The starting design was a 91-residue minibinder that lay against a largely helical site on a DUF664 domain-containing protein from Lysinibacillus telephonicus.

Target sequence: MDRHEYEWVKQTRQILLDQCKELSDNDFTKELGFGFQSIRESLIHVAGCYHAWLGSFVLSQTTTHLLTREVINDMQIEDIHSYFQQADIYVETVFEQFADKFDEVIEKELSWKEDSLVVRKTPHQLLIHSITHEFHHKGQIVAMLRLLGYIPKNTDILGLAE

Starting binder sequence: RTTKERLIEKARKRLSEEQFERFAELLKIDDPSDDDIKEMEDLVSGDDGVSIFFYLYLASVTGDPEYFDKFMEKVSSAAKSKEFEVVYPNV

Folding the sequences together gives this model.
């Protein structure tokens, strides 16, 4: 996994974020009875995974990724874009600082969970986890868009131009 | 709607009329000075809801990780005061 492959991930995400800017506030926040309930919650959760595993666990640049209910309820698509921008900075920092340690095990407790078991994972595994986690929840977000009456844009890697 | 426009809406609801008018005036500056930023900081410092999104806005427009750190610090501080409820998603 390298910077070029991550650029494709970011490009597919930007298509989804751009479509989400066109949603009404009601549709963006409507609870739909599955997954993380709304498009807003799902997007925040996707970005939060990068913050947790890369920003906190790998890089120790933050002690937590946790947001409050009040902040989450007040976030809109532009705020979520900023939250993803910081997640992308963590990914780039991992590529820069862990190039020679990408497959070395990091062994420590989670800083955000009391009484956590010791986690043994490599930066490579956690980057792949975060990316696959994004695509997993993107499938749920696409389903939410359809339930709300929108035609989802193509956000697959092979949907990218050229 | 932009992050700036959302921040203005939030400030209008939560700041005094005088504080809001000055804050909104400063936000119109395309390339604010350090003194302008400091004044905006002081105007919103008494309201966690506005301060949190002010720092997120600054992080977005400047690309400076210091402002994102201030955003997270404010989120954590508001949570410790029990004014804001932390969410524990499974990541």
């Amino acid at each position: 996994m390298d910077r070029h492959e991550y650029e494709w991930v970011k490009q597919t995400r930007q298509i989804l974020l751009d479509q989400c800017k066109e949603l009404s506030d009601n549709d963006f926040t409507k609870e739909l009875g599955f997954g993380f309930q709304s498009i807003r919650e799902s997007l925040i959760h996707v970005a939060g995974c990068y913050h947790a595993w890369l920003g906190s666990f790998v890089l120790s640049q933050t002690t937590t990724h946790l947001l409050t209910r009040e902040v989450i309820n007040d976030m809109q698509i532009e705020d979520i874009h900023s939250y993803f921008q910081q997640a992308d900075i963590y990914v780039e920092t991992v590529f820069e600082q862990f190039a020679d340690k990408f497959d070395e095990v990091i062994e420590k407790e989670l800083s955000w969970k009391e009484d956590s078991l010791v986690v043994r994972k490599t930066p490579h595994q956690l980057l792949i986890h975060s990316i696959t986690h994004e695509f997993h929840h993107k499938g749920q977000i696409v389903a939410m868009l359809r339930l709300l009456g929108y035609i989802p844009k193509n956000t697959d890697i092979l949907g990218l131009a050229e | 709607r932009t992050t700036k426009e959302r921040l203005i809406e939030k400030a209008r609801k939560r700041l005094s009329e005088e504080q809001f008018e000055r804050f909104a005036e400063l936000l119109k500056i395309d390339d604010p000075s350090d003194d302008d930023i400091k004044e905006m900081e002081d105007l919103v410092s008494g309201d966690d809801g506005v301060s949190i999104f002010f720092y997120l806005y600054l992080a977005s427009v400047t690309g400076d990780p210091e402002y994102f750190d201030k955003f997270m610090e404010k989120v954590s501080s508001a949570a410790k005061s029990k004014e804001f409820e932390v969410v524990y998603p499974n990541v």

All structures here were computed, and each verdict on binding was a prediction drawn from the score of a modeled interface, not a measurement.

From binder helix 1, R6 and K10 formed salt bridges with an acidic patch, R6 reaching target D74 and D79 and K10 reaching D74. Helix 4 laid I52, F53 and L56 along the target stretch from V71 to S82. On helix 5, F68 sat against target H51, Y83 and Q86, while F71, M72 and V75 gathered around target L67. The binder's C-terminal tail ran beside target L66 to E70, held by backbone hydrogen bonds. This was the first working design, and each new design was built from and compared with the working design of the moment.

F68Y, on binder helix 5, ranked worse. Tyrosine gained a hydrogen bond to target H51 and stayed against Q86, but gave up the phenylalanine's contact with Y83. Binder V75 also came away from target L67. The added hydroxyl probably shifted the ring at a cost the new bond did not repay, and F68 was retained.

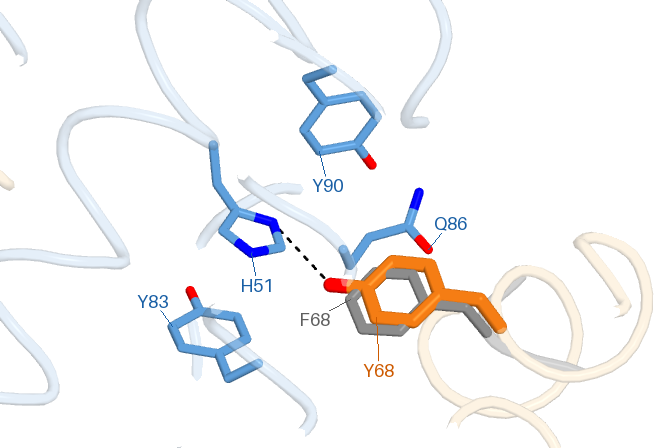
F68Y beside target H51, Y83, Q86 and Y90, with the old side chain gray, the new one orange and the target's residues blue. Here and below, any dashes link polar atoms that lie close in one sampled model; some don't hold up in repeat predictions, and the text doesn't count them.

P65S, also on helix 5, was predicted to boost binding. Proline had made no lasting contact with the target, whereas serine formed a hydrogen bond to target Q86. A small polar side chain plausibly suited that nearby amide. This became the working design.

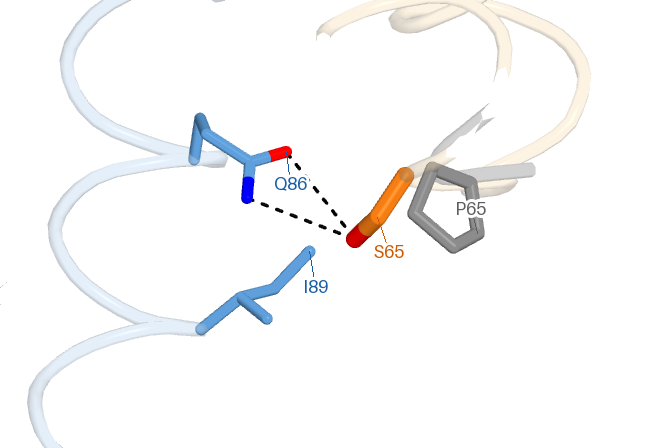
P65S with target Q86 and I89.

F84D+P89D, both in the tail, was computed to be favorable. Binder F84 had rested on target T68, E70 and V71. D84 instead took over the backbone hydrogen bond to target R69 from binder E85, which now lay against target L66. Binder V86 now paired with the backbone of target L67, and binder K82 gained a salt bridge to target E114. Position 89 only grazed the target before and after. The tail seemed to have slid into a better register, though neither swap could be credited alone. Both were carried forward.

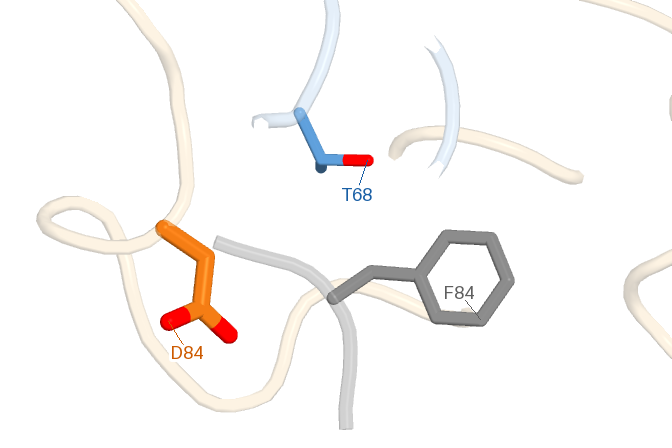
F84D near target T68, with the old binder laid onto the new pose.

F68K+V75S, on helix 5, ranked far worse, and the binder could no longer be placed reliably on the target. F68 had covered target H51, Y83 and Q86, and V75 had touched target L67 and V71. Putting a charge and a hydroxyl where nonpolar side chains had been likely undermined this face, but there were no trustworthy new contacts to examine. The pair was dropped.

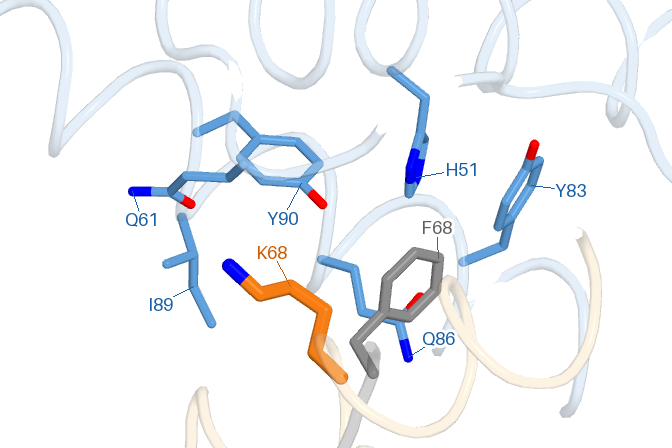
F68K with target H51, Q61, Y83, Q86, I89 and Y90.

E85D, which shortened a tail side chain by one methylene, was predicted to diminish binding sharply. Glutamate had lain against target L66, but aspartate merely brushed target T68 and R69. The backbone bonds from binder D84 and V86 to target R69 and L67 disappeared, as did the salt bridge of binder K82, although binder D89 gained a hydrogen bond to target H65. With charge unchanged, the likely causes were lost reach and aspartate's poorer fit to an extended backbone. E85 stayed.

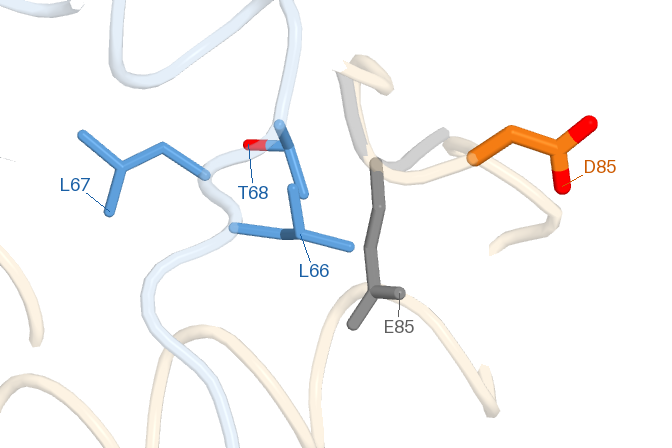
E85D alongside target L66, L67 and T68.

R6E, a charge reversal on helix 1, ranked about the same. Arginine had formed a salt bridge with target D79 and a hydrogen bond to the backbone of D74. Glutamate kept only the contact with target Q76, and the bridge from binder K82 to target E114 also went. These charge pairs apparently contributed little, as is common where water competes for them. The working design was unchanged.

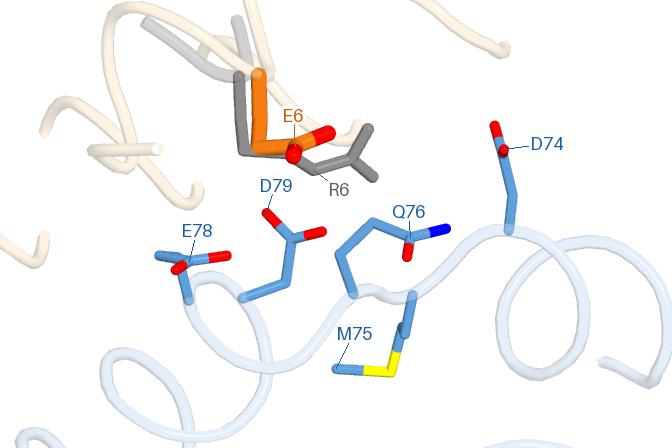
R6E among target D74, M75, Q76, E78 and D79.

M72F, on helix 5, was inferior by the score. The ring kept methionine's contacts with target T64, H65 and L67 and added T62 and Y83. Elsewhere, however, binder L56 and S60 lost target S82, and binder S65 lost its hydrogen bond to target Q86. The rigid ring may have propped the neighboring interface open where flexible methionine had fitted, so that a local gain became a net loss. M72 remained.

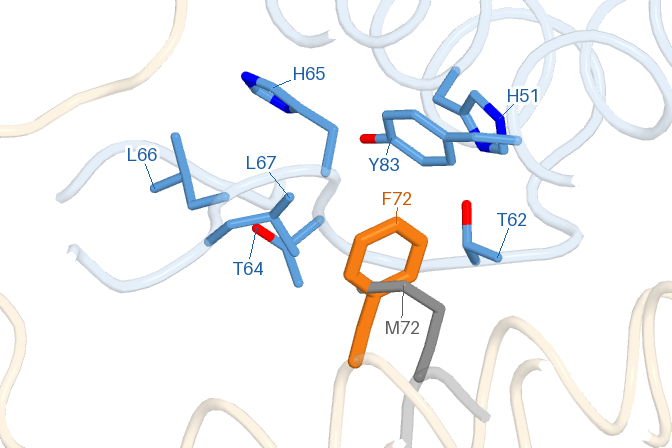
M72F with target H51, T62, T64, H65, L66, L67 and Y83.

R6Q left predicted binding essentially unchanged and was not adopted. Like glutamate, glutamine touched target Q76 without arginine's bonds to target D74 and D79. Positive, negative and neutral side chains had now fared alike, suggesting that charge mattered little at this helix 1 position.

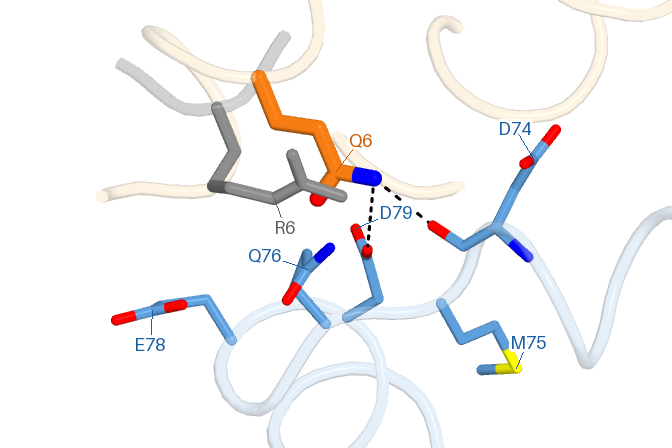
R6Q beside target D74, M75, Q76, E78 and D79.

F68H was computed to be about neutral. Histidine reproduced the phenylalanine's packing against target H51, Y83 and Q86. Set beside the tyrosine result, this suggested that the site accepted some polarity in a flat ring, provided the ring still sat against Y83. The working design kept F68.

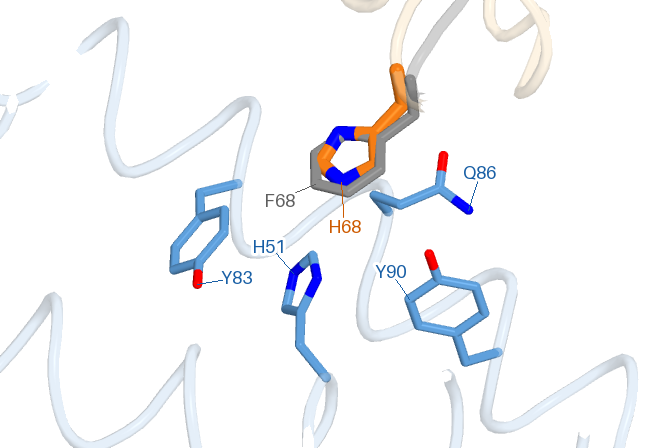
F68H with target H51, Y83, Q86 and Y90.

L56Q+V87I, in helix 4 and the tail, came out level by the score. Glutamine kept leucine's contact with target D79 but not S82, and isoleucine lost valine's contact with target L66. Binder I52 and F53 shed some packing, while binder T3 gained hydrogen bonds to target E78 and D79. Gains and losses may have canceled, and neither swap was kept.

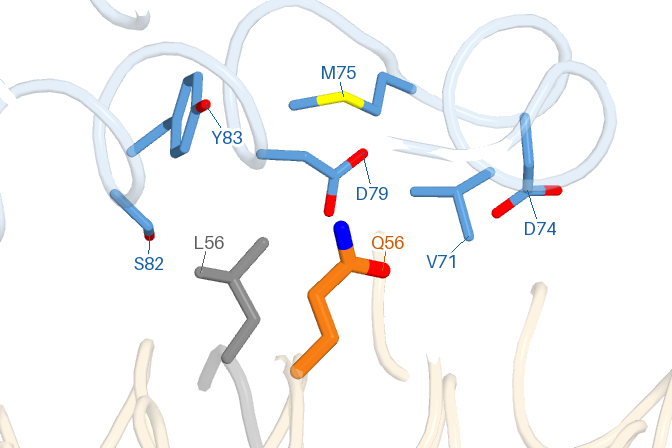
L56Q among target V71, D74, M75, D79, S82 and Y83.

L56A, on helix 4, was computed to be unfavorable. Alanine reached neither target D79 nor S82, and neighboring binder F53 lost its hold on target D74, M75 and D79. Since glutamine had been tolerated, albeit in a pair, position 56 seemed to need enough length to reach D79 more than it needed a strictly nonpolar side chain. Leucine stayed.

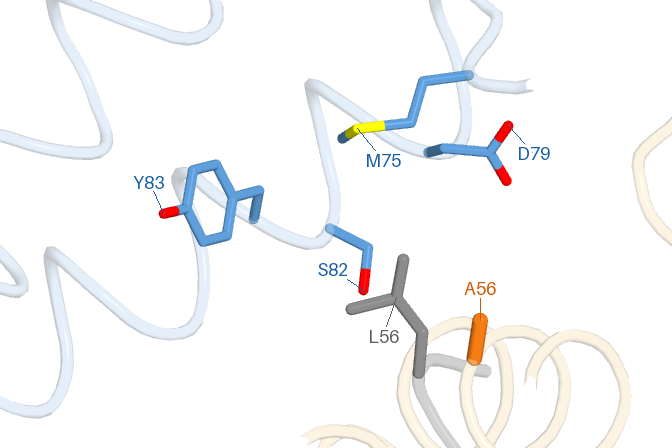
L56A near target M75, D79, S82 and Y83.

F53M+A59F, both on helix 4, was superior by the score. Methionine only skimmed target D74, where F53 had pressed on D74, M75 and D79. At position 59, alanine had made no steady contact, but phenylalanine spread across target S82, Q85, Q86 and I89. Binder T3 gained hydrogen bonds to target E78 and D79, while binder S60 lost its bond to target S82. The newly covered helical surface was a plausible source of the gain, although the swaps were not tested separately. Both entered the working design.

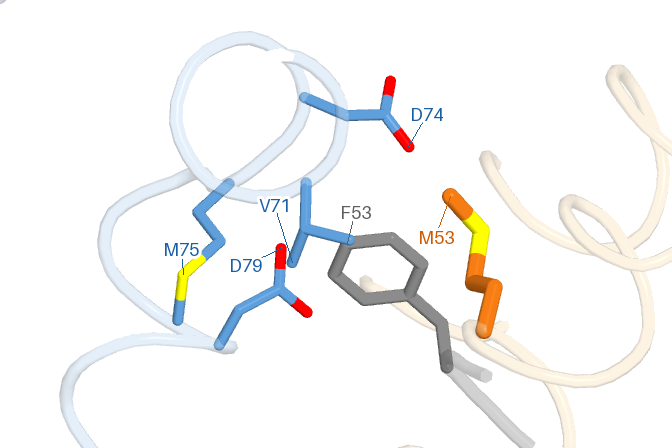
F53M with target V71, D74, M75 and D79.

I52F+V87F, in helix 4 and the tail, ranked worse. F52 touched target V71 just as isoleucine had. F87 left target L66 for E41, I44, H45 and I72, while binder Y88 lost both its packing and its hydrogen bond with target E41. The new tail ring may have competed with its neighbor, though a cost at position 52 could not be excluded. The pair was set aside.

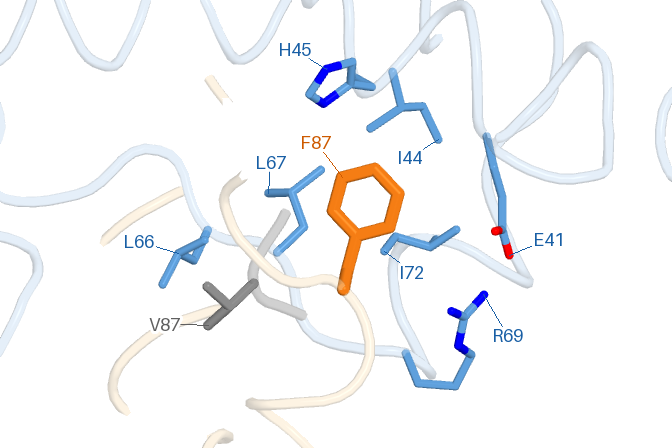
V87F among target E41, I44, H45, L66, L67, R69 and I72.

R6S+V86D, in helix 1 and the tail, was computed to be strongly unfavorable. Serine traded arginine's bonds to target D74 and D79 for a hydrogen bond to Q76. Valine had paired with the backbone of target L67 and nestled against R69 and I72, whereas aspartate held no stable contact. New salt bridges from binder K10 and R14 to target E70 did not compensate. Because position 6 had tolerated other swaps, V86D was the likelier cause, replacing a nonpolar, strand-favoring residue with a charged one. Neither swap was retained.

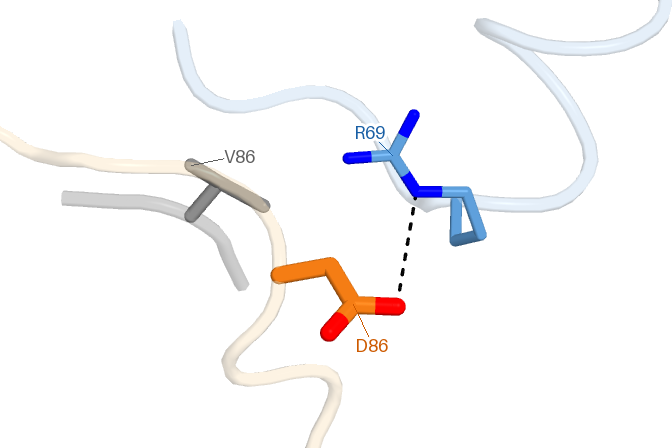
V86D near target R69, with the old binder laid onto the new pose.

S60I+Y88F, in helix 4 and the tail, made no appreciable difference to predicted binding. Isoleucine settled against target E78 and S82, where serine had made only glancing contact. Phenylalanine kept target H45 but lost tyrosine's contacts with F36 and E41, including the hydrogen bond. One change may have offset the other, and the working design stood.

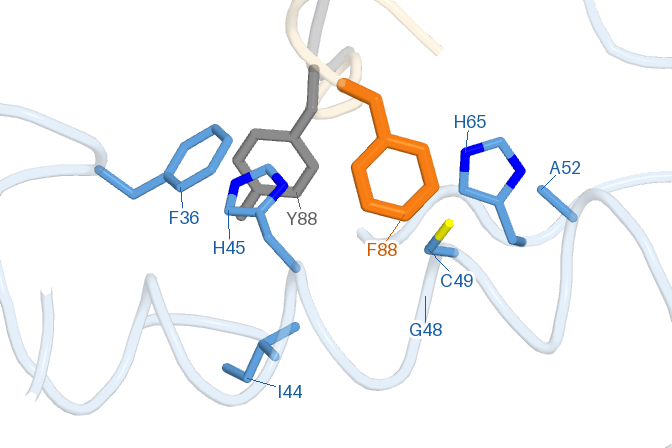
Y88F with target F36, I44, H45, G48, C49, A52 and H65.

The best design overall carried F53M+A59F+P65S+F84D+P89D. It ranked far better than the start, and its interface was modeled with confidence.

Final binder sequence: RTTKERLIEKARKRLSEEQFERFAELLKIDDPSDDDIKEMEDLVSGDDGVSIMFYLYLFSVTGDSEYFDKFMEKVSSAAKSKEDEVVYDNV

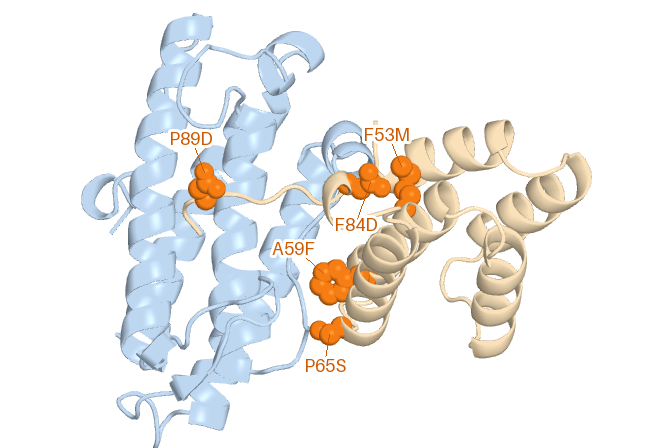
The whole final complex, with the target pale blue, the binder pale orange and the side chains that differ from the start as orange spheres.

Against this target, the predictions favored an extended tail, with binder D84 and V86 paired to the backbone of target R69 and L67, a full-length glutamate at 85 lying on target L66, and valine supplying nonpolar packing at 86. On helix 5 they favored phenylalanine or histidine at 68 against target H51, Y83 and Q86, flexible M72 and nonpolar V75 around target L67, and serine at 65 bonded to target Q86. On helix 4 they favored a side chain at 56 long enough to reach target D79, and the combination of M53 with F59, whose ring covered target S82 to I89. Charge at binder position 6 mattered little. They disfavored shortening binder residues 56 or 85, tyrosine at 68, phenylalanine at 72 or at 52 and 87 together, and above all the designs that put polar side chains at both 68 and 75 or broke the tail's backbone pairing.